# Mutating an antibody Fv against a cyanovirin-N domain protein

The target is a cyanovirin-N domain-containing protein from Rhizoctonia solani.

Target sequence: MRFTTIVTLSFITAAFGAPFAKRQEQLNGNVLFCTERDFAGVCARTPPTDGGCKGLNDIFNRNISSFQIEPEGAFVCVLWSDANCQGSNPGGWIRASIADLSVINFENTASSYQCKSA

Starting Fv, numbered sequentially along each chain: VH: EVQLVESGGGLVQPGGSLRLSCAASGFKFRHAAMNWVRQAPGKGLEWVGQIMRIKNSWTTHYAESVKGRFTISRDDSKNSLYLQMNSLKTEDTAVYYCARLRTVPPNGMGYWGQGTTVTVSS VL: DIVMTQTPLSLSVTPGQPASISCKSSQSLLRYYEMTYLNWVLQKPGQSPQRLIYEASKRASGVPDRFSGSGSGTDFTLKISRVEAEDVGVYYCMQSFLTVTFGQGTKLEIK

Folding the sequences together gives this model.
Amino acid sequence: MRFTTIVTLSFITAAFGAPFAKRQEQLNGNVLFCTERDFAGVCARTPPTDGGCKGLNDIFNRNISSFQIEPEGAFVCVLWSDANCQGSNPGGWIRASIADLSVINFENTASSYQCKSA
Amino acid sequence: EVQLVESGGGLVQPGGSLRLSCAASGFKFRHAAMNWVRQAPGKGLEWVGQIMRIKNSWTTHYAESVKGRFTISRDDSKNSLYLQMNSLKTEDTAVYYCARLRTVPPNGMGYWGQGTTVTVSS
Amino acid sequence: DIVMTQTPLSLSVTPGQPASISCKSSQSLLRYYEMTYLNWVLQKPGQSPQRLIYEASKRASGVPDRFSGSGSGTDFTLKISRVEAEDVGVYYCMQSFLTVTFGQGTKLEIK
């Protein structure tokens, strides 16, 4: 039995290159994340892409304590403990603001996040 | 309502020391980064330093003009911020503000106290 | 350290006329995630400073729409479309990423 799909998958993967962030559309709205609880400290506000994995870099890497979807309900997001949306997560999609990430045991833990249309 | 009240200012000789206090209320102080900002007579605003939480540790940052001479600390049980000023120079003469400066205002603007005056003079 | 340079340092404006203040930073204030960490702050006589503009162009709550901010990267502008007597004071640009840096300030007076 020949597995020609192995060769096809290799070419398809090489040809399309995953993940291609430039092909992903921006969602309407923003994520806001801050180094301290209650949206204090250093913050960043940015629109996520639909399905795209985004890294938390430098001051934000394993150093956010609050996370907000603006406006609430615009999309859903998940936080990941490791880069490239790998590792553990707090157990589901965030739909609303979390002023204190310790309440889901993810304070100063996230290294990446991804969001999608609700 | 958020309130920041500075105290401990006064007259001190060059080379002397002084400790400023800032009493905070109306917000969760124990989770907030705090800043000291000063304004010399007839001059602009100058950031002095901050204390903020980075990776579960309180970390301080200082302007070059005060680094090594000033120390910021906090006591969360008293909702208080402190500025220990050593080796004071006449250039340190200013009104000193305690401030909660926010990067973005989802919860409003940054908050400033009324200031306390430090005069360094022979 | 980031240096913030304002021009002019003083303005004298007839009421009802426009005013414009420039701010240049020594480094780009467009940081991670395409957020710009540039603020405009007003200190009215005898008062503590208040934020007018954040993220280069967004008005803080309660700020009249005659105030507008523009610019990106290292070059920023605050405009007042019609100056009123209550607008007197010192205007600062301010960067606020990790540390905080103020420009020298621009004193606005009514002539």
């Amino acid at each position: 039995m020949r597995f020609t799909t192995i060769v096809t998958l290799s070419f398809i993967t090489a040809a399309f290159g995953a993940p291609f962030a430039k092909r992903q559309e921006q969602l309407n709205g923003n994520v806001l994340f801050c180094t301290e609880r209650d949206f204090a400290g250093v913050c960043a506000r940015t629109p996520p892409t639909d399905g795209g994995c985004k890294g938390l870099n430098d001051i934000f890497n394993r150093n956010i304590s609050s996370f907000q979807i603006e406006p609430e309900g615009a999309f859903v997001c998940v936080l990941w403990s490791d880069a490239n949306c790998q590792g553990s997560n707090p157990g589901g999609w965030i739909r609303a603001s979390i002023a204190d990430l310790s309440v889901i045991n993810f304070e100063n833990t996230a290294s990446s996040y991804q969001c999608k249309s609700a | 309502e958020v309130q920041l009240v500075e105290s401990g200012g006064g007259l001190v000789q060059p080379g002397g020391s002084l400790r400023l206090s800032c009493a905070a209320s109306g917000f969760k102080f124990r989770h907030a980064a705090m800043n000291w900002v000063r304004q010399a007579p007839g001059k602009g605003l100058e950031w002095v330093g901050q204390i903020m939480r980075i990776k579960n540790s309180w970390t301080t940052h200082y302007a070059e003009s005060v680094k090594g001479r000033f120390t910021i600390s906090r006591d969360d049980s008293k909702n208080s911020l402190y500025l220990q000023m050593n080796s004071l120079k006449t250039e340190d003469t200013a009104v000193y503000y305690c401030a909660r400066l926010r990067t973005v205002p989802p919860n409003g603007m940054g908050y400033w106290g009324q200031g306390t005056t430090v005069t360094v003079s022979s | 350290d980031i240096v913030m340079t304002q021009t002019p340092l003083s303005l004298s404006v007839t009421p009802g006329q426009p005013a414009s203040i420039s701010c240049k930073s020594s480094q780009s204030l467009l940081r991670y995630y395409e957020m710009t960490y540039l603020n405009w702050v007003l200190q009215k006589p005898g008062q503590s400073p208040q934020r007018l503009i954040y993220e280069a162009s967004k008005r803080a709550s309660g700020v009249p729409d005659r105030f507008s901010g523009s610019g990106s990267g290292t070059d920023f502008t605050l405009k007042i479309s019609r100056v009123e007597a209550e607008d007197v004071g010192v205007y600062y640009c301010m960067q606020s990423f990790l540390t905080v840096t103020f420009g020298q300030g621009t004193k606005l007076e009514i002539k």

Every structure and outcome here is a computed prediction, untested at the bench.

## Light Y32F

Our first candidate, light Y32F, underperforms the starting design in silico. The tyrosine, in CDR-L1, rests against target D58 and hydrogen-bonds to it. Phenylalanine has no hydroxyl to offer, which may matter in this background, but the modelled complex is too uncertain to tell. The start remains our baseline.

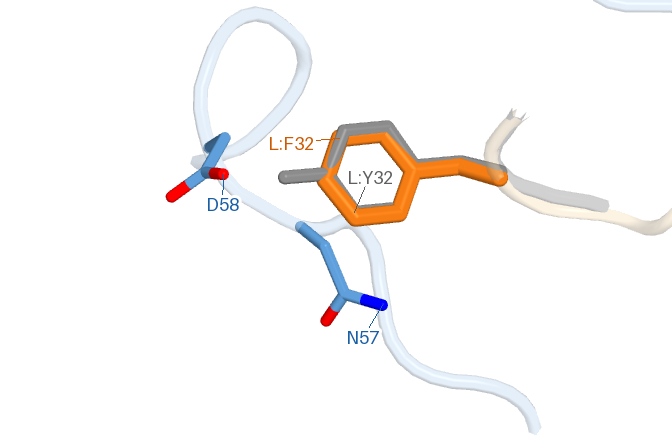
Light Y32F near target N57 and D58, with the old side chain in gray, the new one in orange and target residues in blue. In every panel, a dashed line is a polar contact in that particular model; some don't hold up in repeat predictions, and the text doesn't count them.

## Heavy A33G

Heavy A33G, in CDR-H1, is predicted to strengthen binding. Both residues hydrogen-bond to target E36 through their backbone. Elsewhere, light Y37 settles against target C43, while heavy R102 loses contacts with target F39 and A40. Removing the methyl group plausibly lets the loop sit more comfortably beside target E36. This becomes the baseline.

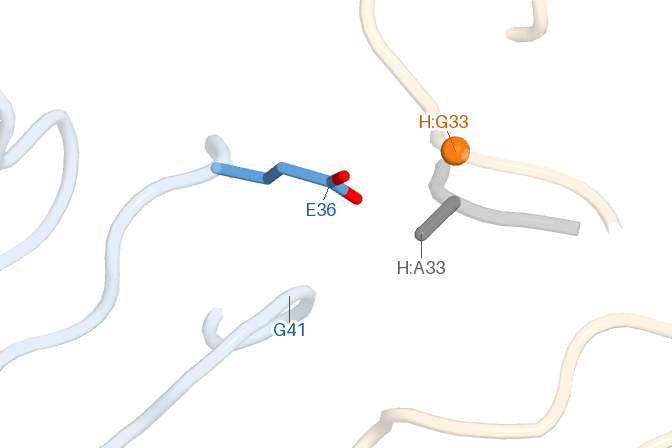
Heavy A33G with target E36 and G41.

## Light M35F

With light M35F, predicted binding is sharply reduced. Methionine in CDR-L1 lies along target strand residues C43, A44 and R45, and phenylalanine touches the same ones. Other packing shifts, with light Y32 leaving target F60. The contacts hardly explain so large a drop, though a rigid ring may fit the strand less well than a flexible chain.

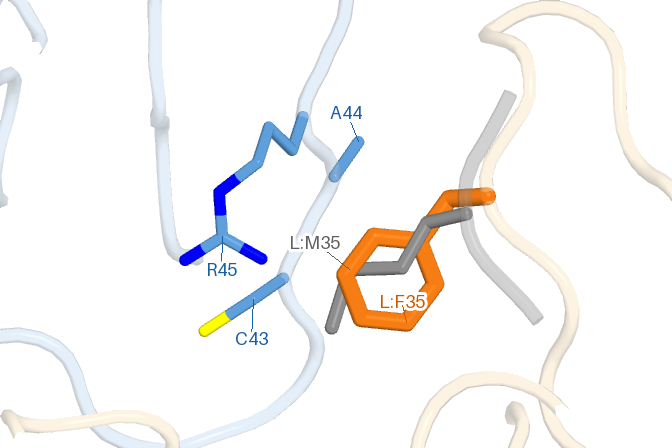
Light M35F beside target C43, A44 and R45.

## Light Y32V + Y33D + M35W

The CDR-L1 combination light Y32V + Y33D + M35W is expected to hurt badly. In the baseline, light Y33 nestles among target F33, A44, T46 and F60 and hydrogen-bonds to the backbone of target G55 and N57. Aspartate would bring charge into that largely nonpolar niche, while valine removes a neighboring ring and tryptophan adds bulk. No reliable pose emerges, and we cannot apportion the blame.

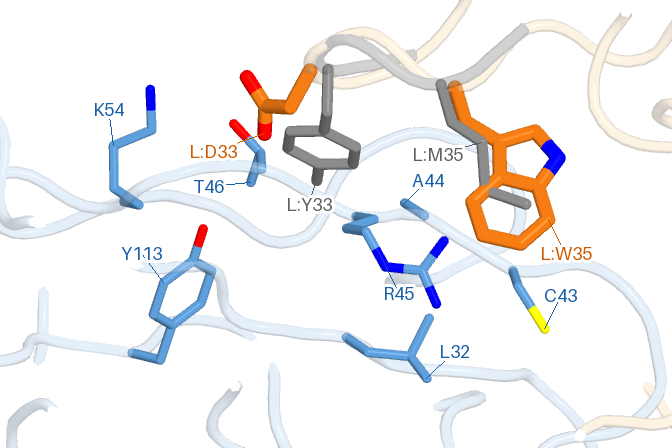
Light Y33D + M35W with target L32, C43, A44, R45, T46, K54 and Y113.

## Heavy M52E + R102K + T103V

Heavy M52E + R102K + T103V underperforms by a wide margin in silico. Before the change, heavy R102 in CDR-H3 pairs backbone to backbone with target G41, heavy T103 brushes target F39 and A40, and heavy M52 grazes target E36 and V42. A new glutamate near target E36 could be repelled, but the candidate cannot be placed with confidence and no mutation is isolated.

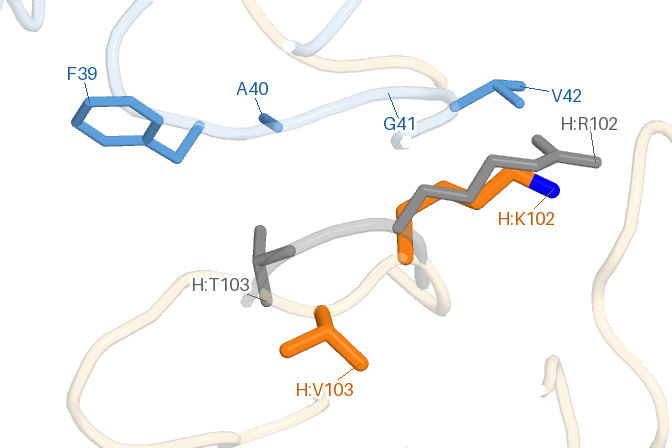
Heavy R102K + T103V with target F39, A40, G41 and V42.

## Heavy K55A

In CDR-H2, heavy K55A is predicted to weaken binding greatly. Lysine hydrogen-bonds to the backbone of target N61, and its own backbone bonds to target N63. Alanine keeps neither bond and merely skims target N63 and N108. Heavy V104 also comes away from target L32. Losing the loop's anchor at target N63 is a plausible cause.

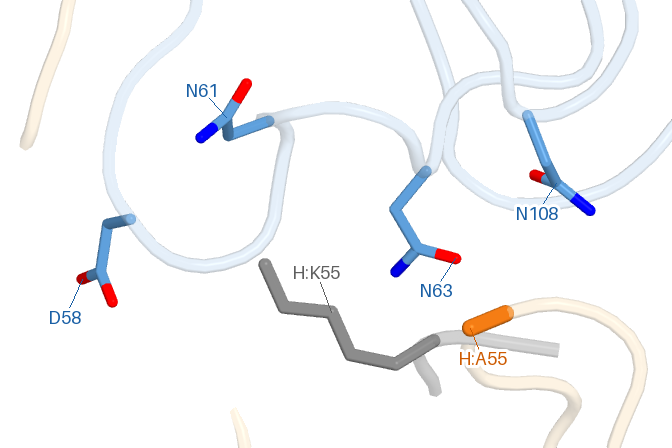
Heavy K55A among target D58, N61, N63 and N108.

## Heavy G33D

Heavy G33D leaves predicted binding much reduced. Glycine's backbone bonds to target E36, and with aspartate there is no trustworthy pose to inspect. We can infer two problems: a side chain where even alanine is disfavored, and a negative charge beside a glutamate.

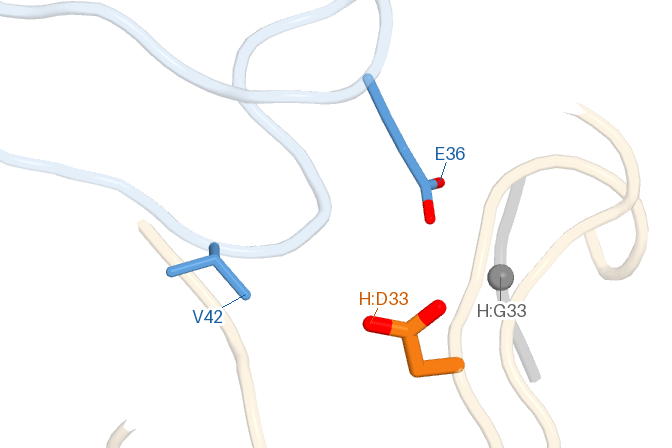
Heavy G33D with target E36 and V42.

## Heavy G33L + R102P + P106M

Next comes heavy G33L + R102P + P106M, which is expected to hurt severely. Leucine may crowd the approach to target E36, and proline, lacking an amide hydrogen, could disrupt the backbone pairing with target G41. Heavy P106 has only glancing contact with target F39 and Q68 beforehand. The new arrangement is uncertain, so these explanations remain conjecture.

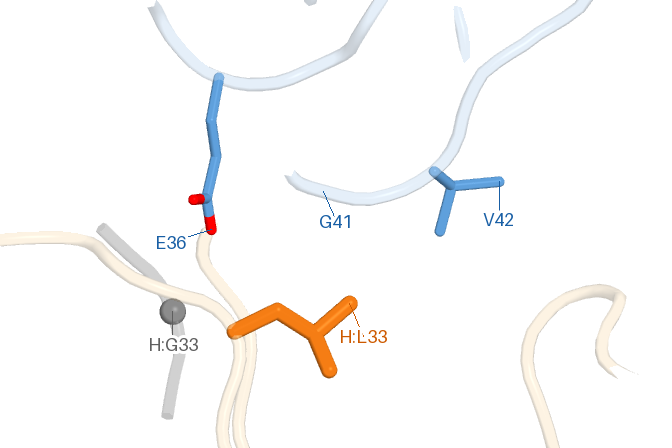
Heavy G33L with target E36, G41 and V42.

## Heavy A32S + heavy K55G + light Y32F

The candidate heavy A32S + heavy K55G + light Y32F outperforms the baseline in silico. Heavy G55 gives up lysine's bond to target N61, but its backbone now bonds to both target N63 and N108, perhaps through a conformation that alanine cannot easily adopt. Heavy S32 lightly touches target R37 and A40 as well as E36, and its neighbor, heavy H31, gains a backbone pairing with target R37 and packing against target D38.

Light F32 still leans on target D58, without the hydrogen bond. That mutation underperforms alone in the starting design, so it may be a passenger here or may suit the new context. No single mutation earns the credit, and all three enter the baseline.

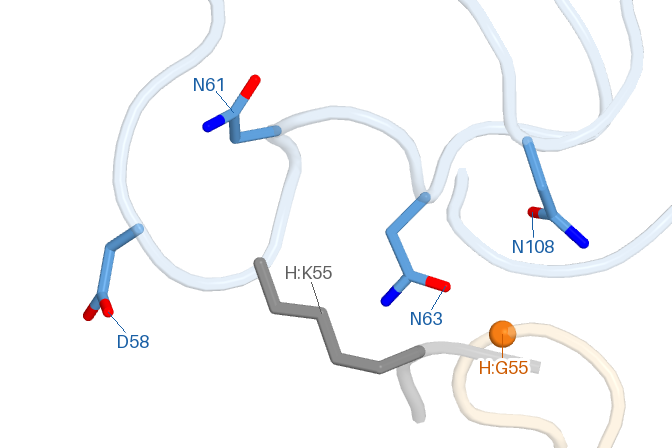
Heavy K55G with target D58, N61, N63 and N108.

## Heavy R53S

Predicted binding is greatly reduced by heavy R53S. This CDR-H2 arginine lies against target E36 and bonds to it through the backbone. Serine still touches and hydrogen-bonds to that glutamate, but the backbone bonds from heavy H31 to target R37 and from heavy G55 to target N63 disappear. The long side chain may therefore help hold both loops in position.

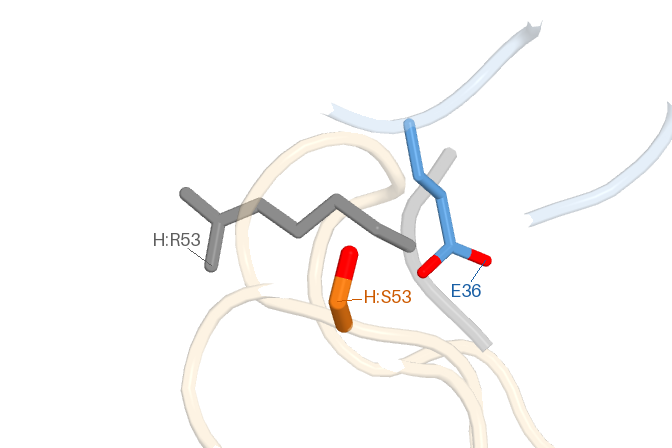
Heavy R53S at target E36, with the old binder laid onto the new pose.

## Heavy G33R + heavy P106N + light K58W

Together, heavy G33R + heavy P106N + light K58W are predicted to weaken binding drastically. Light K58 sits near the like charge of target R45, so replacing it looks reasonable, and heavy P106 has no lasting target contact. Arginine, however, puts a large side chain where glycine approaches target E36. That is the likeliest culprit, although three simultaneous changes and an unresolved pose leave the question open.

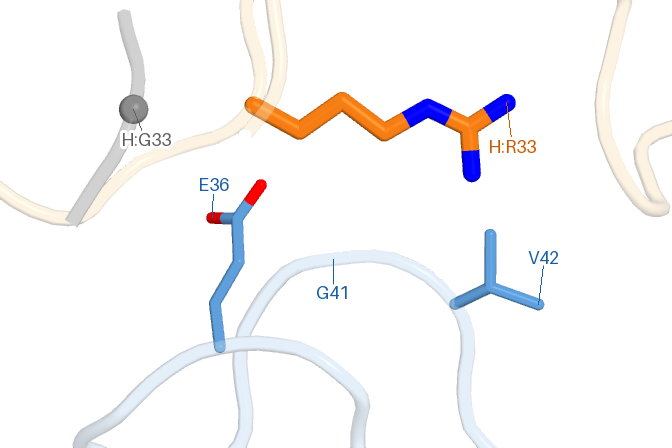
Heavy G33R with target E36, G41 and V42.

## Heavy N56Q

After heavy N56Q, predicted binding is essentially unchanged. Asparagine in CDR-H2 hydrogen-bonds to target N108, whereas the longer glutamine only grazes it. That bond apparently contributes little here, perhaps because heavy G55 also engages target N108. The baseline keeps asparagine.

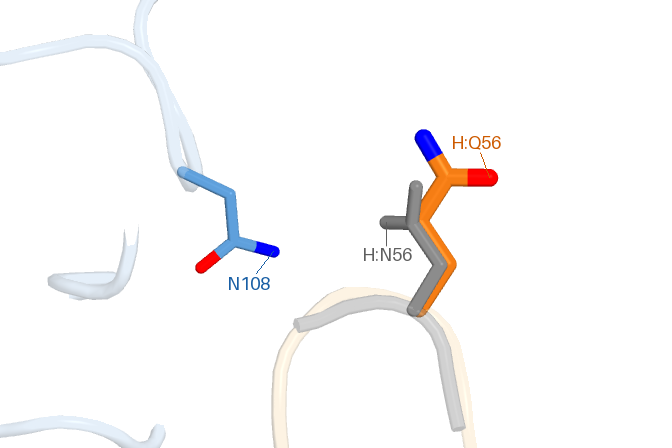
Heavy N56Q beside target N108.

## Light F97I

Light F97I, in CDR-L3, is expected to help. Phenylalanine presses against target V42, and isoleucine scarcely reaches it. Meanwhile, light F32 gains packing against target I59 and F60. The smaller residue may give that ring room to settle onto the hydrophobic patch, so the benefit seems indirect. We carry this mutation into the baseline.

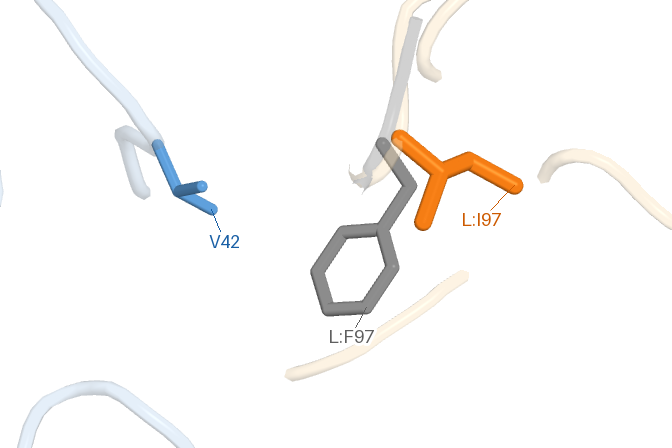
Light F97I beside target V42.

## Heavy G55E

Heavy G55E strongly underperforms in silico. Glycine's backbone bonds to target N63 and N108 vanish, and the glutamate lands near the like charge of target E107. Heavy H31 also loses hydrogen bonds to target R37 and D38. Heavy R53 picks up new interactions, including a salt bridge to target E107, but these apparently cannot offset the repulsion and the lost anchors.

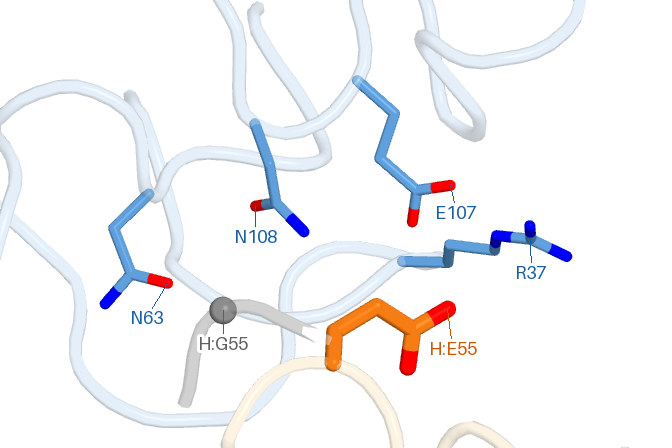
Heavy G55E with target R37, N63, E107 and N108.

## Heavy R102N

Heavy R102N leaves predicted binding about where it is. Asparagine preserves both the backbone pairing and the packing with target G41. This suggests that the position works mainly through its main chain, with little need for a positive charge. Arginine stays in the baseline.

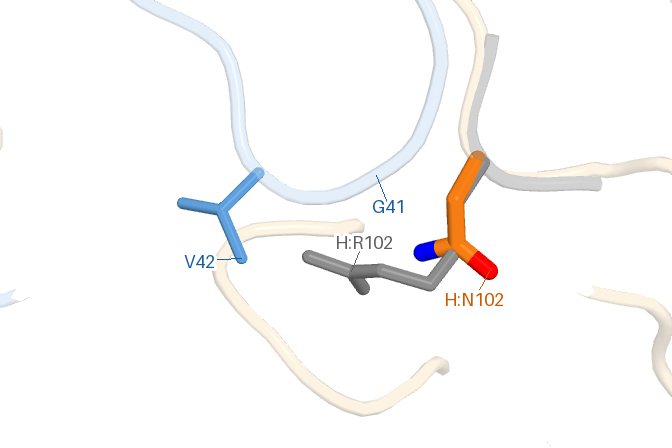
Heavy R102N with target G41 and V42.

## Heavy R53H

Heavy R53H is predicted to weaken binding substantially. Arginine supplies packing and a backbone bond at target E36, while the histidine candidate finds no dependable placement. Like serine, histidine is shorter and usually uncharged, so reach, charge or both may matter beside this glutamate.

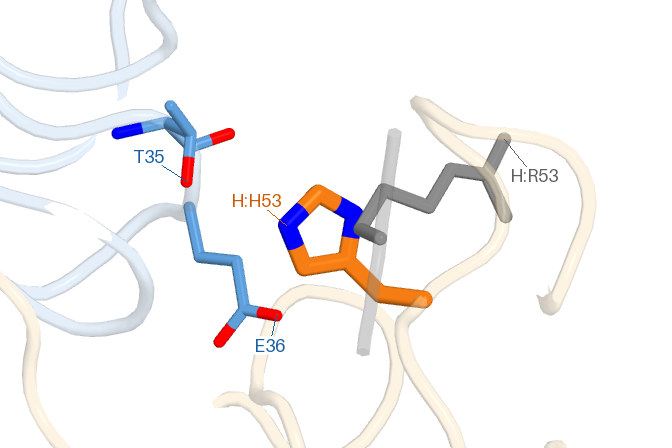
Heavy R53H with target T35 and E36, the variant laid onto the earlier design's pose.

## What the target wants

The best design carries heavy A32S + A33G + K55G and light Y32F + F97I. It far outperforms the start in silico, and its interface is modelled with confidence.

Its sequence: VH: EVQLVESGGGLVQPGGSLRLSCAASGFKFRHSGMNWVRQAPGKGLEWVGQIMRIGNSWTTHYAESVKGRFTISRDDSKNSLYLQMNSLKTEDTAVYYCARLRTVPPNGMGYWGQGTTVTVSS VL: DIVMTQTPLSLSVTPGQPASISCKSSQSLLRFYEMTYLNWVLQKPGQSPQRLIYEASKRASGVPDRFSGSGSGTDFTLKISRVEAEDVGVYYCMQSILTVTFGQGTKLEIK

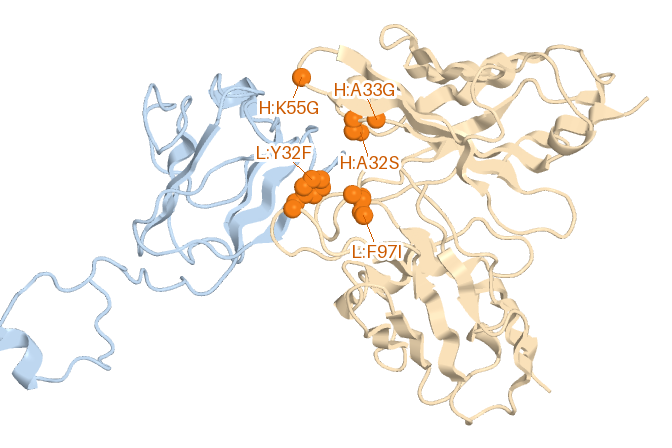
The whole final complex, with the target in pale blue, the binder in pale orange and side chains that differ from the start as orange spheres.

On the heavy chain, the predictions favor close backbone contact with the target's loops. That means glycine at heavy 33 against target E36, and glycine at heavy 55 against target N63 and N108, although the latter arrives only in combination. They favor arginine at heavy 53, while heavy 102 accepts arginine or asparagine opposite target G41, and heavy 56 accepts either amide. Heavy H31, on target R37 and D38, and heavy V104, on target L32 and C43, also contribute modelled contacts but are never varied.

On the light chain, the favored design has aromatic rings at 32 and 33 around target F60, flexible methionine at 35 along target A44 and R45, and isoleucine rather than phenylalanine at 97. Light Y37 bonds to the backbone of target C43, and light E55 forms a salt bridge with target R45.

The predictions argue against bulk or charge at heavy 33, alanine or glutamate at heavy 55, shorter replacements for heavy R53, and a large ring at light 35.